# Design review: a minibinder against a putative bacterial acetyltransferase

The most distinctive residue of this site is an arginine in a loop of the target, a positive charge that the starting binder meets with two acidic side chains. The target is a putative acetyltransferase from Bacteria, and the sequence below may be one domain of it. The binder is a minibinder of 83 residues. Every structure and every outcome described here is computed; no binding has been measured.

Target sequence: MSKDTIVIREIRPEDNAQLEAVIRACFHEFKIPLKGTAYEDPETKQMYESYQNENDIYYVIESNGEILGGAGVKPLRDFDGNICELQKMYFSPKVRGKGIGKQLFETCLNVAKELGFEKCYLESAPQLKAAIHIYESFGFTHLKRSLGNTGHSSCSVWMIKAL

Starting binder sequence: MTKAEFREMIREELLKVIENNGNVPPQTLVLIKKEAKKLGAKFTPALKLRVDELLEEGADDYLENGGDIDLYADKIFDEIMSQ

The two are predicted to dock like this:
């Protein structure tokens, strides 16, 4: 009998293929434009390798060997202000409505604070309304313009939170 | 912290893995890396994967066989400090 144990853990190299599938399925499910978003990022195929720099971290949600989602943190590119960027926060339908998304988000914020960041920044597509509501519930506020140089030209939701 | 305190911290983290059914908590490797760097160790991605593996192996050995927690704490400490 399999046990319904859901685990949040750091990404491992073997997670890449399943994680890519989850991310791409989310784009198709919500009909998010593919150009100018994370769908085209080279790192989407190599998520483990993409989070191996100093102060990078990526977490996956796993249940019985199945990857059900993830989220990660990096220092905000080209910004002098000790700010991290929360990135690639996506979930399989199988884990929605169970509170695991909020747990993962809280895990990322706690680790960002432990790593010494003073603020957390994120960009999102406006179609990702459930994620945006989670961000608001954790105290993120909207900005009128982007910060740093993230390369996601189709993301028009910019938010920030003090850690 | 001192090296002795760091070795004890590793043992405490291994106990948390045991209490978490053998799953490494999400903050554990971040905390170990932070202290290892303060002590001068180079905490590479390869070392992180090795420490992750040893934490799970040590917890599994304890849970399945009543294994020696201090043996694995020493293994993890030695792996880190040899860097």
């Amino acid at each position: 009998m399999s046990k319904d144990t859901i685990v949040i853990r750091e990404i491992r190299p073997e997670d890449n293929a399943q994680l890519e599938a989850v991310i791409r399925a989310c784009f198709h499910e919500f009909k998010i434009p593919l150009k100018g978003t994370a769908y085209e990022d080279p790192e989407t195929k190599q998520m483990y390798e993409s989070y191996q720099n100093e102060n990078d971290i990526y977490y996956v949600i796993e249940s019985n060997g199945e990857i059900l989602g993830g989220a990660g943190v990096k220092p905000l590119r080209d910004f002098d202000g000790n700010i991290c960027e929360l990135q690639k926060m996506y979930f399989s339908p199988k884990v929605r409505g169970k509170g695991i998304g909020k747990q993962l988000f809280e895990t990322c914020l706690n680790v960002a604070k432990e790593l010494g960041f003073e603020k957390c920044y994120l960009e999102s597509a406006p179609q990702l309304k459930a994620a945006i509501h989670i961000y608001e519930s954790f105290g993120f506020t909207h900005l009128k313009r982007s910060l740093g140089n993230t390369g996601h030209s189709s993301c028009s939701v910019w938010m920030i939170k003090a850690l | 912290m001192t090296k002795a305190e760091f070795r004890e911290m590793i043992r405490e983290e291994l106990l948390k893995v045991i209490e978490n059914n053998g799953n490494v908590p999400p903050q554990t490797l971040v905390l170990i890396k932070k202290e290892a760097k303060k002590l001068g160790a180079k905490f590479t991605p390869a070392l992180k994967l090795r420490v992750d593996e040893l934490l799970e192996e040590g917890a599994d050995d304890y849970l399945e066989n009543g294994g020696d927690i201090d043996l694995y704490a020493d293994k993890i400490f030695d792996e880190i400090m040899s860097q």

The arginine is Arg12. In the starting design, the binder's Asp52 and Glu56, both on its helix 3, form salt bridges with it. Around it the target offers a mixed surface. A strand carries Val7, Ile8, Arg9 and Glu10. A helix presents Tyr48 and Gln52, with Glu54 in the loop after it. Another helix presents Thr107, Asn110, Val111, Glu114 and Leu115.

The binder covers this surface with a loop and two helices. In the loop, Asn23 touches Val7, while Pro26 sits against Ile8, Tyr59 and Thr107 and makes a backbone hydrogen bond to Tyr59. On helix 2, Leu29 lies against Glu10, Val30 against Leu115 and Leu31 against Glu114. The lysines of that helix pair with acids: Lys33 and Lys37 with Glu54, Lys34 with Glu114. On helix 3, Pro45 meets Gln52, Lys48 pairs with Glu10, and Leu49 rests on Pro13 and Tyr48. This design is the first baseline.

## The leucines and the acid facing the strand and Arg12

The first variant combines N21D and L29Q. Asn21, in the binder's loop, makes only marginal contact with the target's Lys3, and Leu29 lies against Glu10. If N21D and L29Q were made together, binding of this binder to the target would probably be severely compromised. The baseline stays as it is. No dependable placement on the target is predicted, so there are no new contacts to read. One possible reason is that glutamine gives up the apolar character of Leu29, but the pair does not show which edit matters.

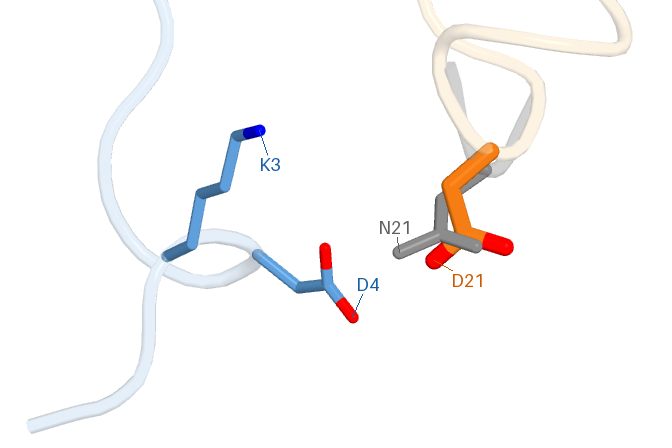
Close-up of N21D near the target's Lys3 and Asp4, with the old side chain in gray, the new one in orange and the target's residues in blue. These views use one predicted model apiece and draw its polar contacts as dashes; a bond that most other predictions lack is treated as absent in the text.

The next variant takes the same baseline and carries L29I and L49K. Leu29 again starts against Glu10, and Leu49, on helix 3, starts against Pro13 and Tyr48. For binding to the target, L29I with L49K is predicted to be strongly detrimental, and neither edit is kept. The binder again lacks a trustworthy modelled position. L49K puts a charge where an apolar side chain met a proline and a tyrosine, which probably suits that patch poorly. L29I is a much milder change, though its share of the loss remains unknown.

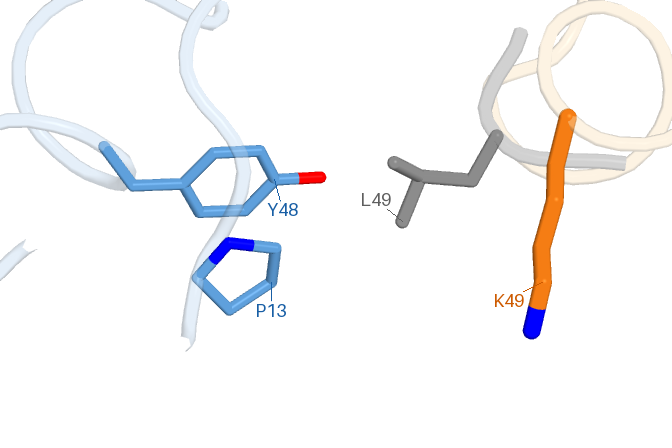
Close-up of L49K beside the target's Pro13 and Tyr48.

A third variant pairs P45A with D52Q, both on helix 3. Pro45 sits against Gln52 of the target, and Asp52 of the binder holds a salt bridge with Arg12. Carrying P45A and D52Q, the binder forms an interaction with the target that is predicted to be much weaker than the baseline's, so the baseline is unchanged. No reliable complex emerges from the modelling. D52Q removes the negative charge that paired with Arg12, a likely contributor, but the effect of P45A cannot be separated from it.

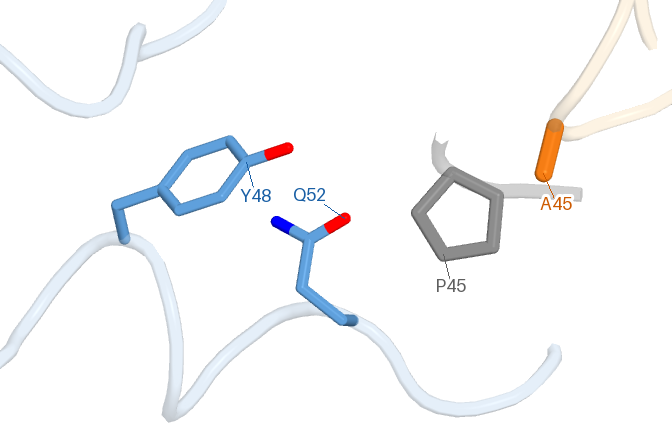
Close-up of P45A, laid onto the earlier design's pose, with the target's Tyr48 and Gln52.

## The apolar face of the target's Thr107–Leu115 helix

Here the edits are Q27F, at the start of the binder's helix 2, and E57L, on helix 3. Neither Gln27 nor Glu57 has a steady contact with the target. If Q27F and E57L were made, binding of this binder to the target would probably be improved. Both edits are carried forward into a new baseline. Phe27 now lies against Asn110 and Val111, while Leu57 still has no steady contact. Val30 loses Leu115, and Leu31 loses its firm contact with Glu114. The aromatic ring probably adds apolar contact at Val111, though the gain belongs to the pair.

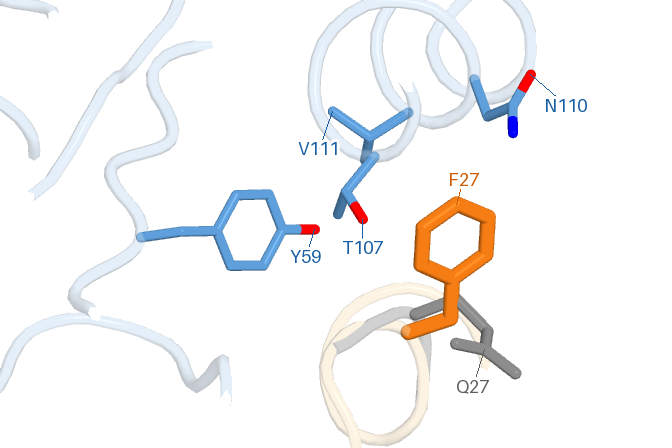
Close-up of Q27F with the target's Tyr59, Thr107, Asn110 and Val111.

On that baseline, the next variant carries L31R and K75E. Leu31 now only grazes Glu114, and Lys75, on the binder's helix 4, has no steady contact. For binding to the target, L31R with K75E is predicted to be detrimental, and the baseline is retained. Arg31 also only grazes Glu114, and Glu75 remains without a steady contact. Phe27 picks up Thr107. An arginine near an acid might be expected to form a salt bridge, but none is seen, and the contacts do not explain the loss.

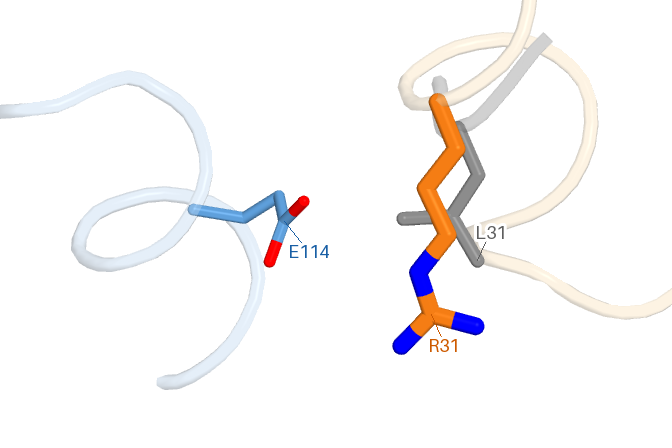
Close-up of L31R beside the target's Glu114.

## Helix 3 over Arg12, and the binder's proline

The next edit, E56R, is made alone. Glu56 is one of the two acids that form salt bridges with Arg12. Carrying E56R, the binder forms an interaction with the target that is predicted to be stronger than the baseline's, and Arg56 is carried forward. Arg56 lies against Arg12 with like charge close to like charge, and Leu31 regains its contact with Glu114. Charge alone would argue against this edit, so the contacts at Arg12 do not account for the gain. Asp52 still supplies an acid there.

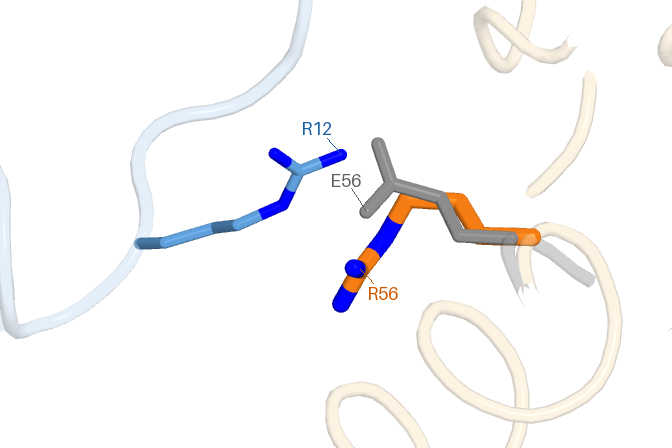
Close-up of E56R beside the target's Arg12.

Now P26M is combined with R56D. Pro26, in the loop, covers Ile8, Tyr59 and Thr107 and makes its backbone hydrogen bond to Tyr59; Arg56 lies against Arg12. If P26M and R56D were made, binding of this binder to the target would probably be heavily compromised. The baseline keeps Pro26 and Arg56. The model gives no dependable arrangement from which to read contacts. Methionine is more flexible than proline, which may matter in this loop, but R56D changes at the same time and the loss cannot be assigned.

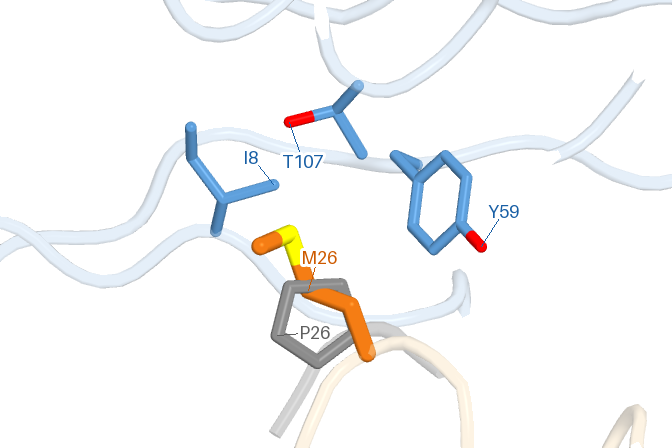
Close-up of P26M with the target's Ile8, Tyr59 and Thr107.

P26S comes next, together with L49D. Pro26 has the contacts just described, and Leu49 rests on Pro13 and Tyr48. For binding to the target, P26S with L49D is predicted to be strongly detrimental, and both edits are dropped. Once more, the predicted complex is too uncertain to show new contacts. L49D places a negative charge on a patch that leucine covered with an apolar side chain, a probable cost. The pair leaves the effect of P26S open.

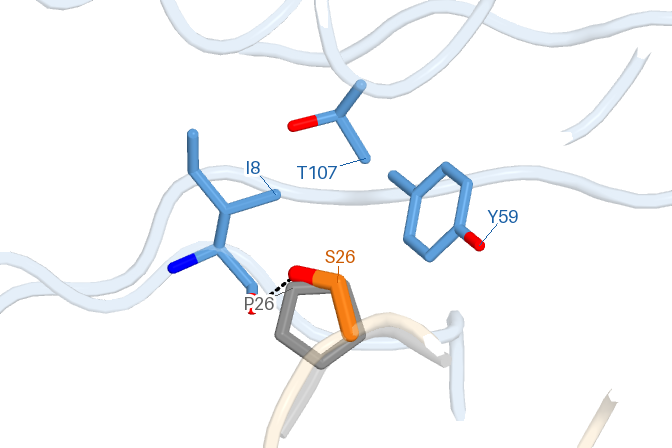
Close-up of P26S with the target's Ile8, Tyr59 and Thr107.

## Helix 2 between Glu114, Glu10 and Glu54

F27K and K34H change two side chains that face the Thr107–Leu115 helix. Phe27 lies against Asn110 and Val111. Lys34 forms a salt bridge with Glu114 and also a hydrogen bond from its side chain to that residue's backbone. Carrying F27K and K34H, the binder forms an interaction with the target that is predicted to be much weaker than the baseline's, which therefore stands. Lys27 finds a salt bridge with Glu114, but His34 has no steady contact. The new charge pair probably does not make up for losing both the aromatic contact and the bonds of Lys34.

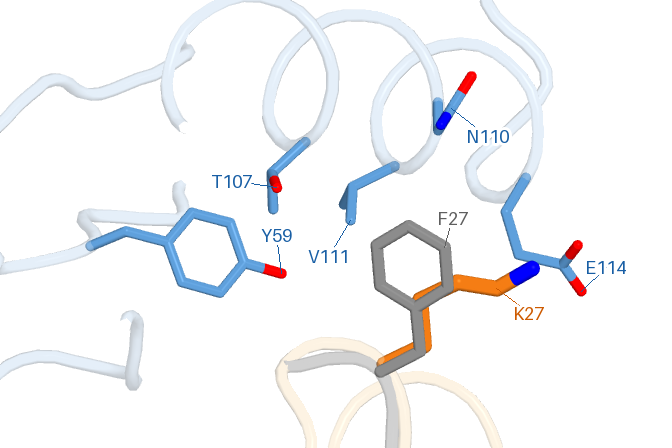
Close-up of F27K with the target's Tyr59, Thr107, Asn110, Val111 and Glu114.

The next variant carries two glycines, L29G and D52G. Leu29 lies against Glu10, and Asp52 forms its salt bridge with Arg12. If L29G and D52G were made, binding of this binder to the target would probably be greatly compromised, and neither is taken up. Gly29 has only a trace of contact with Glu10, Gly52 has no steady contact, and Lys34 loses its hydrogen bond to the backbone of Glu114. Glycine has no side chain to replace either the apolar contact or the negative charge, a likely reason for the loss, although the two are not separated.

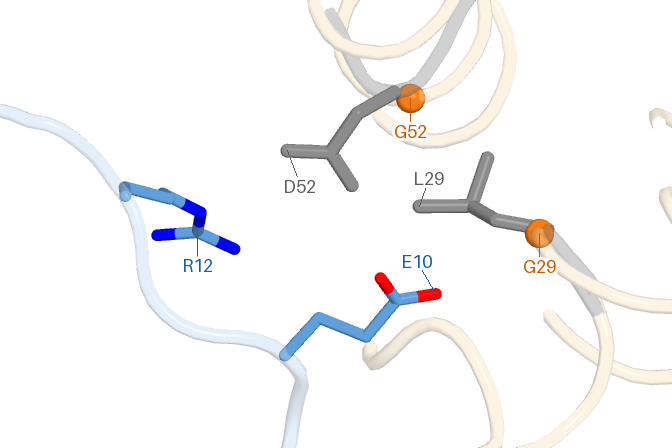
Close-up of L29G and D52G with the target's Glu10 and Arg12.

K37N is then paired with P45Q. Lys37 forms a salt bridge with Glu54, and Pro45 sits against Gln52. For binding to the target, K37N with P45Q is predicted to be strongly detrimental, so the baseline retains Lys37 and Pro45. Asn37 has no steady contact with the target. Gln45 stays against Gln52 and adds a hydrogen bond to it. Asparagine is neutral and cannot replace the salt bridge, which probably contributes to the loss.

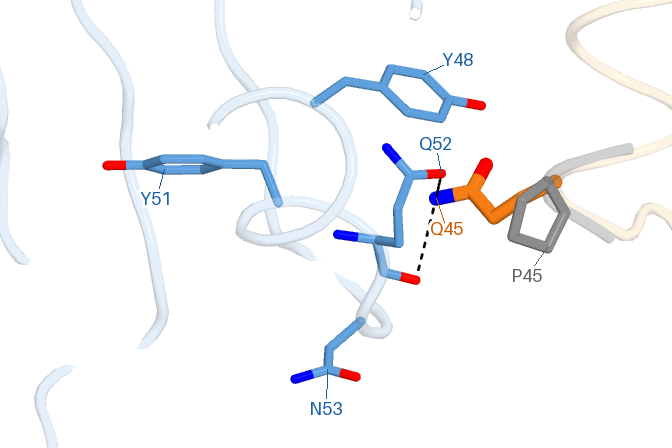
Close-up of P45Q with the target's Tyr48, Tyr51, Gln52 and Asn53.

F27W exchanges one aromatic side chain for a larger one. Phe27 lies against Asn110 and Val111. Carrying F27W, the binder forms an interaction with the target that is predicted to be weaker than the baseline's, and Phe27 stays. Trp27 keeps both neighbors and adds Glu114, but Lys34 loses its hydrogen bond to the backbone of Glu114. The bulk of tryptophan may disturb this neighboring interaction, so the wider contact brings no predicted benefit.

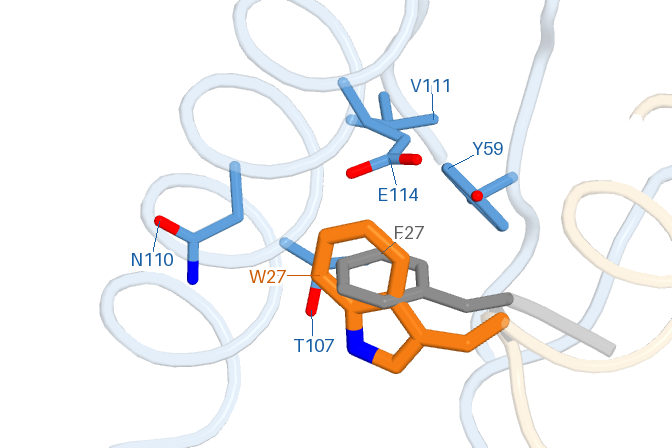
Close-up of F27W with the target's Tyr59, Thr107, Asn110, Val111 and Glu114.

## Both helices and the loop, one patch at a time

P45Q now appears by itself. Pro45 still sits against Gln52 at the start of helix 3. If P45Q were made, binding of this binder to the target would probably be compromised, and proline is kept. Gln45 again touches Gln52 and forms a hydrogen bond with it, so the visible contacts do not explain the loss. The drop is smaller than when K37N is also present, which supports a role for Lys37 and its salt bridge with Glu54.

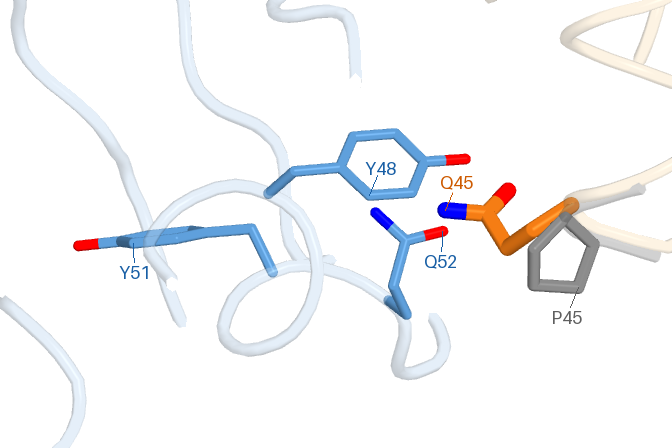
Close-up of P45Q with the target's Tyr48, Tyr51 and Gln52.

L31Y comes with A41V. Leu31 lies against Glu114, while Ala41, in a loop of the binder, has no steady contact with the target. For binding to the target, L31Y with A41V is predicted to be beneficial, and both edits join the baseline. Tyr31 lies against the same Glu114, and Val41 still has no steady contact. Tyrosine offers a larger, partly polar surface beside the acid, which may help. The listed contacts are unchanged, however, and the gain cannot be divided between the edits.

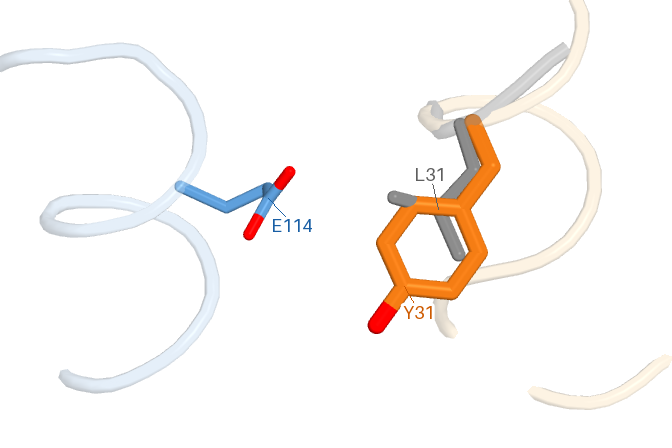
Close-up of L31Y beside the target's Glu114.

V24A trims a side chain in the loop. Val24 is only marginally in touch with Ile8, Arg9 and Arg12. Carrying V24A, the binder forms an interaction with the target that is predicted to be weaker than the baseline's, and Val24 remains. Ala24 keeps faint contact with Ile8 and Arg9 but none with Arg12. The smaller side chain probably leaves less apolar surface here, though such slight contacts explain the result only in part.

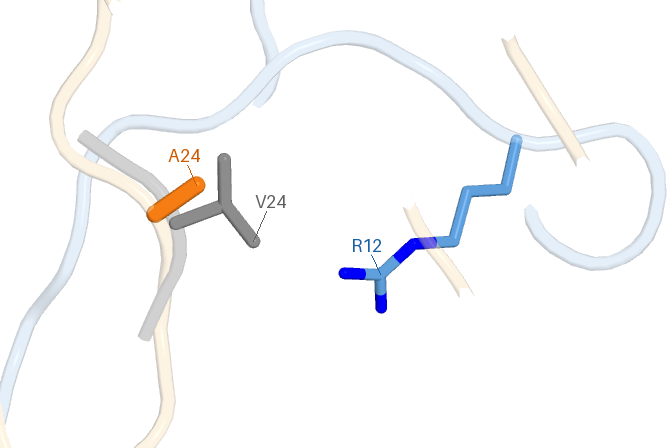
Close-up of V24A beside the target's Arg12.

L49Q tests position 49 without a second edit. Leu49 rests on Pro13 and Tyr48. If L49Q were made, binding of this binder to the target would probably be badly compromised, and leucine is retained. Gln49 keeps Pro13 but loses Tyr48. A polar side chain is probably a poor replacement for leucine on this patch, in line with the losses seen when L49K and L49D are part of a pair.

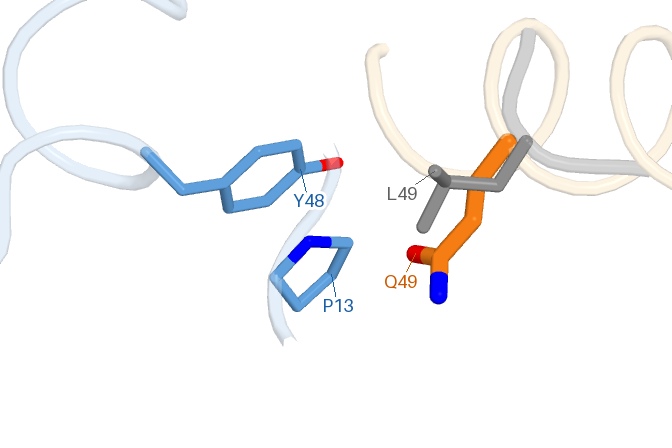
Close-up of L49Q with the target's Pro13 and Tyr48.

L29Y likewise stands alone. Leu29 lies against Glu10. For binding to the target, L29Y is predicted to be detrimental, and the baseline does not change. Tyr29 still lies against Glu10, but Val30 loses its contact with Val111. The larger aromatic side chain may fit less well here and disturb its neighbor.

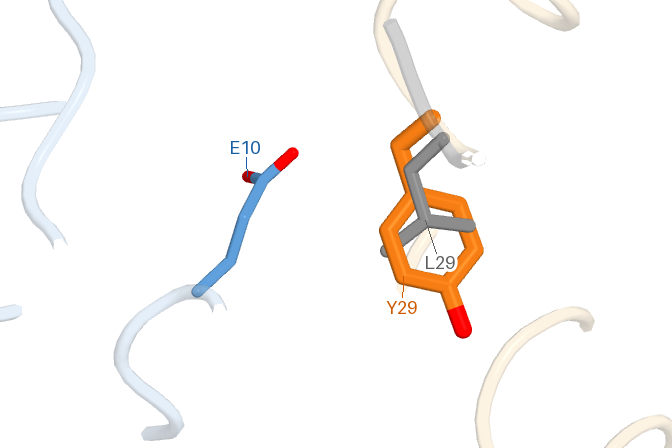
Close-up of L29Y beside the target's Glu10.

P26S returns, this time with L49F. Pro26 covers Ile8, Tyr59 and Thr107 and has its backbone hydrogen bond to Tyr59; Leu49 rests on Pro13 and Tyr48. Carrying P26S and L49F, the binder forms an interaction with the target that is predicted to be weaker than the baseline's, so neither edit is adopted. Ser26 keeps the backbone hydrogen bond and the contact with Tyr59, and its side chain adds a hydrogen bond to the backbone of Ile8, but Thr107 is lost. Phe49 keeps Pro13 and loses Tyr48. Serine's smaller apolar surface may be part of the cost, but the two edits are not separated.

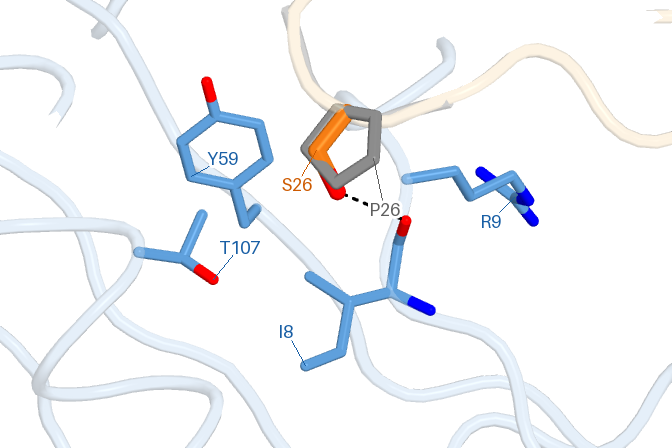
Close-up of P26S with the target's Ile8, Arg9, Tyr59 and Thr107.

## The resulting design

The overall best is the last baseline, which carries Q27F, L31Y, A41V, E56R and E57L. Its binding is predicted to be far better than that of the starting design.

Final binder sequence: MTKAEFREMIREELLKVIENNGNVPPFTLVYIKKEAKKLGVKFTPALKLRVDELLRLGADDYLENGGDIDLYADKIFDEIMSQ

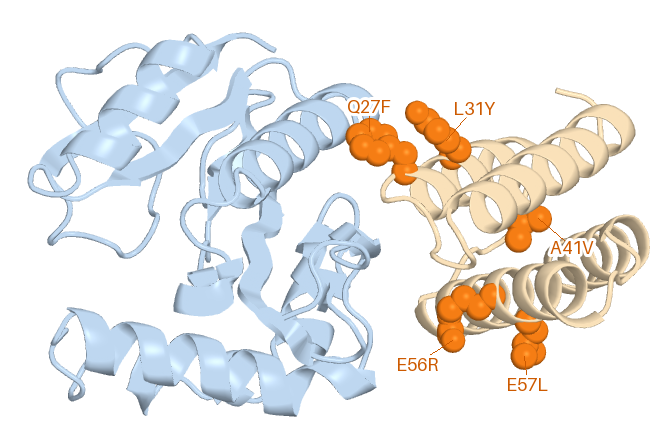
The whole final complex, with the target in pale blue, the binder in pale orange and the side chains that differ from the start as orange spheres.

## What this target wants from a binder

The predictions favor a binder that combines apolar contacts with well-placed charges. At position 27, facing Asn110 and Val111, they favor phenylalanine. Tryptophan alone is predicted to be weaker, and lysine appears only in a poor pair. At position 49, over Pro13 and Tyr48, leucine is favored. Glutamine alone costs a great deal, and the variants with lysine or aspartate do badly too. Phenylalanine comes only with P26S, in a pair that is also weaker.

Position 29, against Glu10, also favors leucine. Tyrosine alone is weaker, while isoleucine, glutamine and glycine occur only in losing pairs. Proline is the best choice seen at 26 and 45. For Pro45 the evidence includes a single edit, and it shows that an added hydrogen bond need not bring a predicted gain. For Pro26 it comes only from pairs. Val24 is worth keeping despite its faint contacts.

Among the charges, Lys37 opposite Glu54 has the clearest support, because adding K37N to P45Q deepens the predicted loss. Lys34 opposite Glu114 and Asp52 opposite Arg12 look valuable, but they are changed only alongside other edits. Lys33 opposite Glu54, Lys48 opposite Glu10 and Asn23 against Val7 are never varied, so keeping them is simply the cautious choice.

Two preferences are harder to explain. Arginine at 56 is predicted to be better than glutamate despite its like charge near Arg12, so it is best read as a result for this design, with Asp52 still in place, and not as a rule. Tyrosine at 31, beside Glu114, belongs to a better pair, but its own share is unknown, as is that of Val41. The same doubt applies to Leu57, which arrives with Phe27.

What to avoid, on these predictions, is a polar or charged side chain at 49, a neutral one in place of Lys37, and extra aromatic bulk at 27 or 29.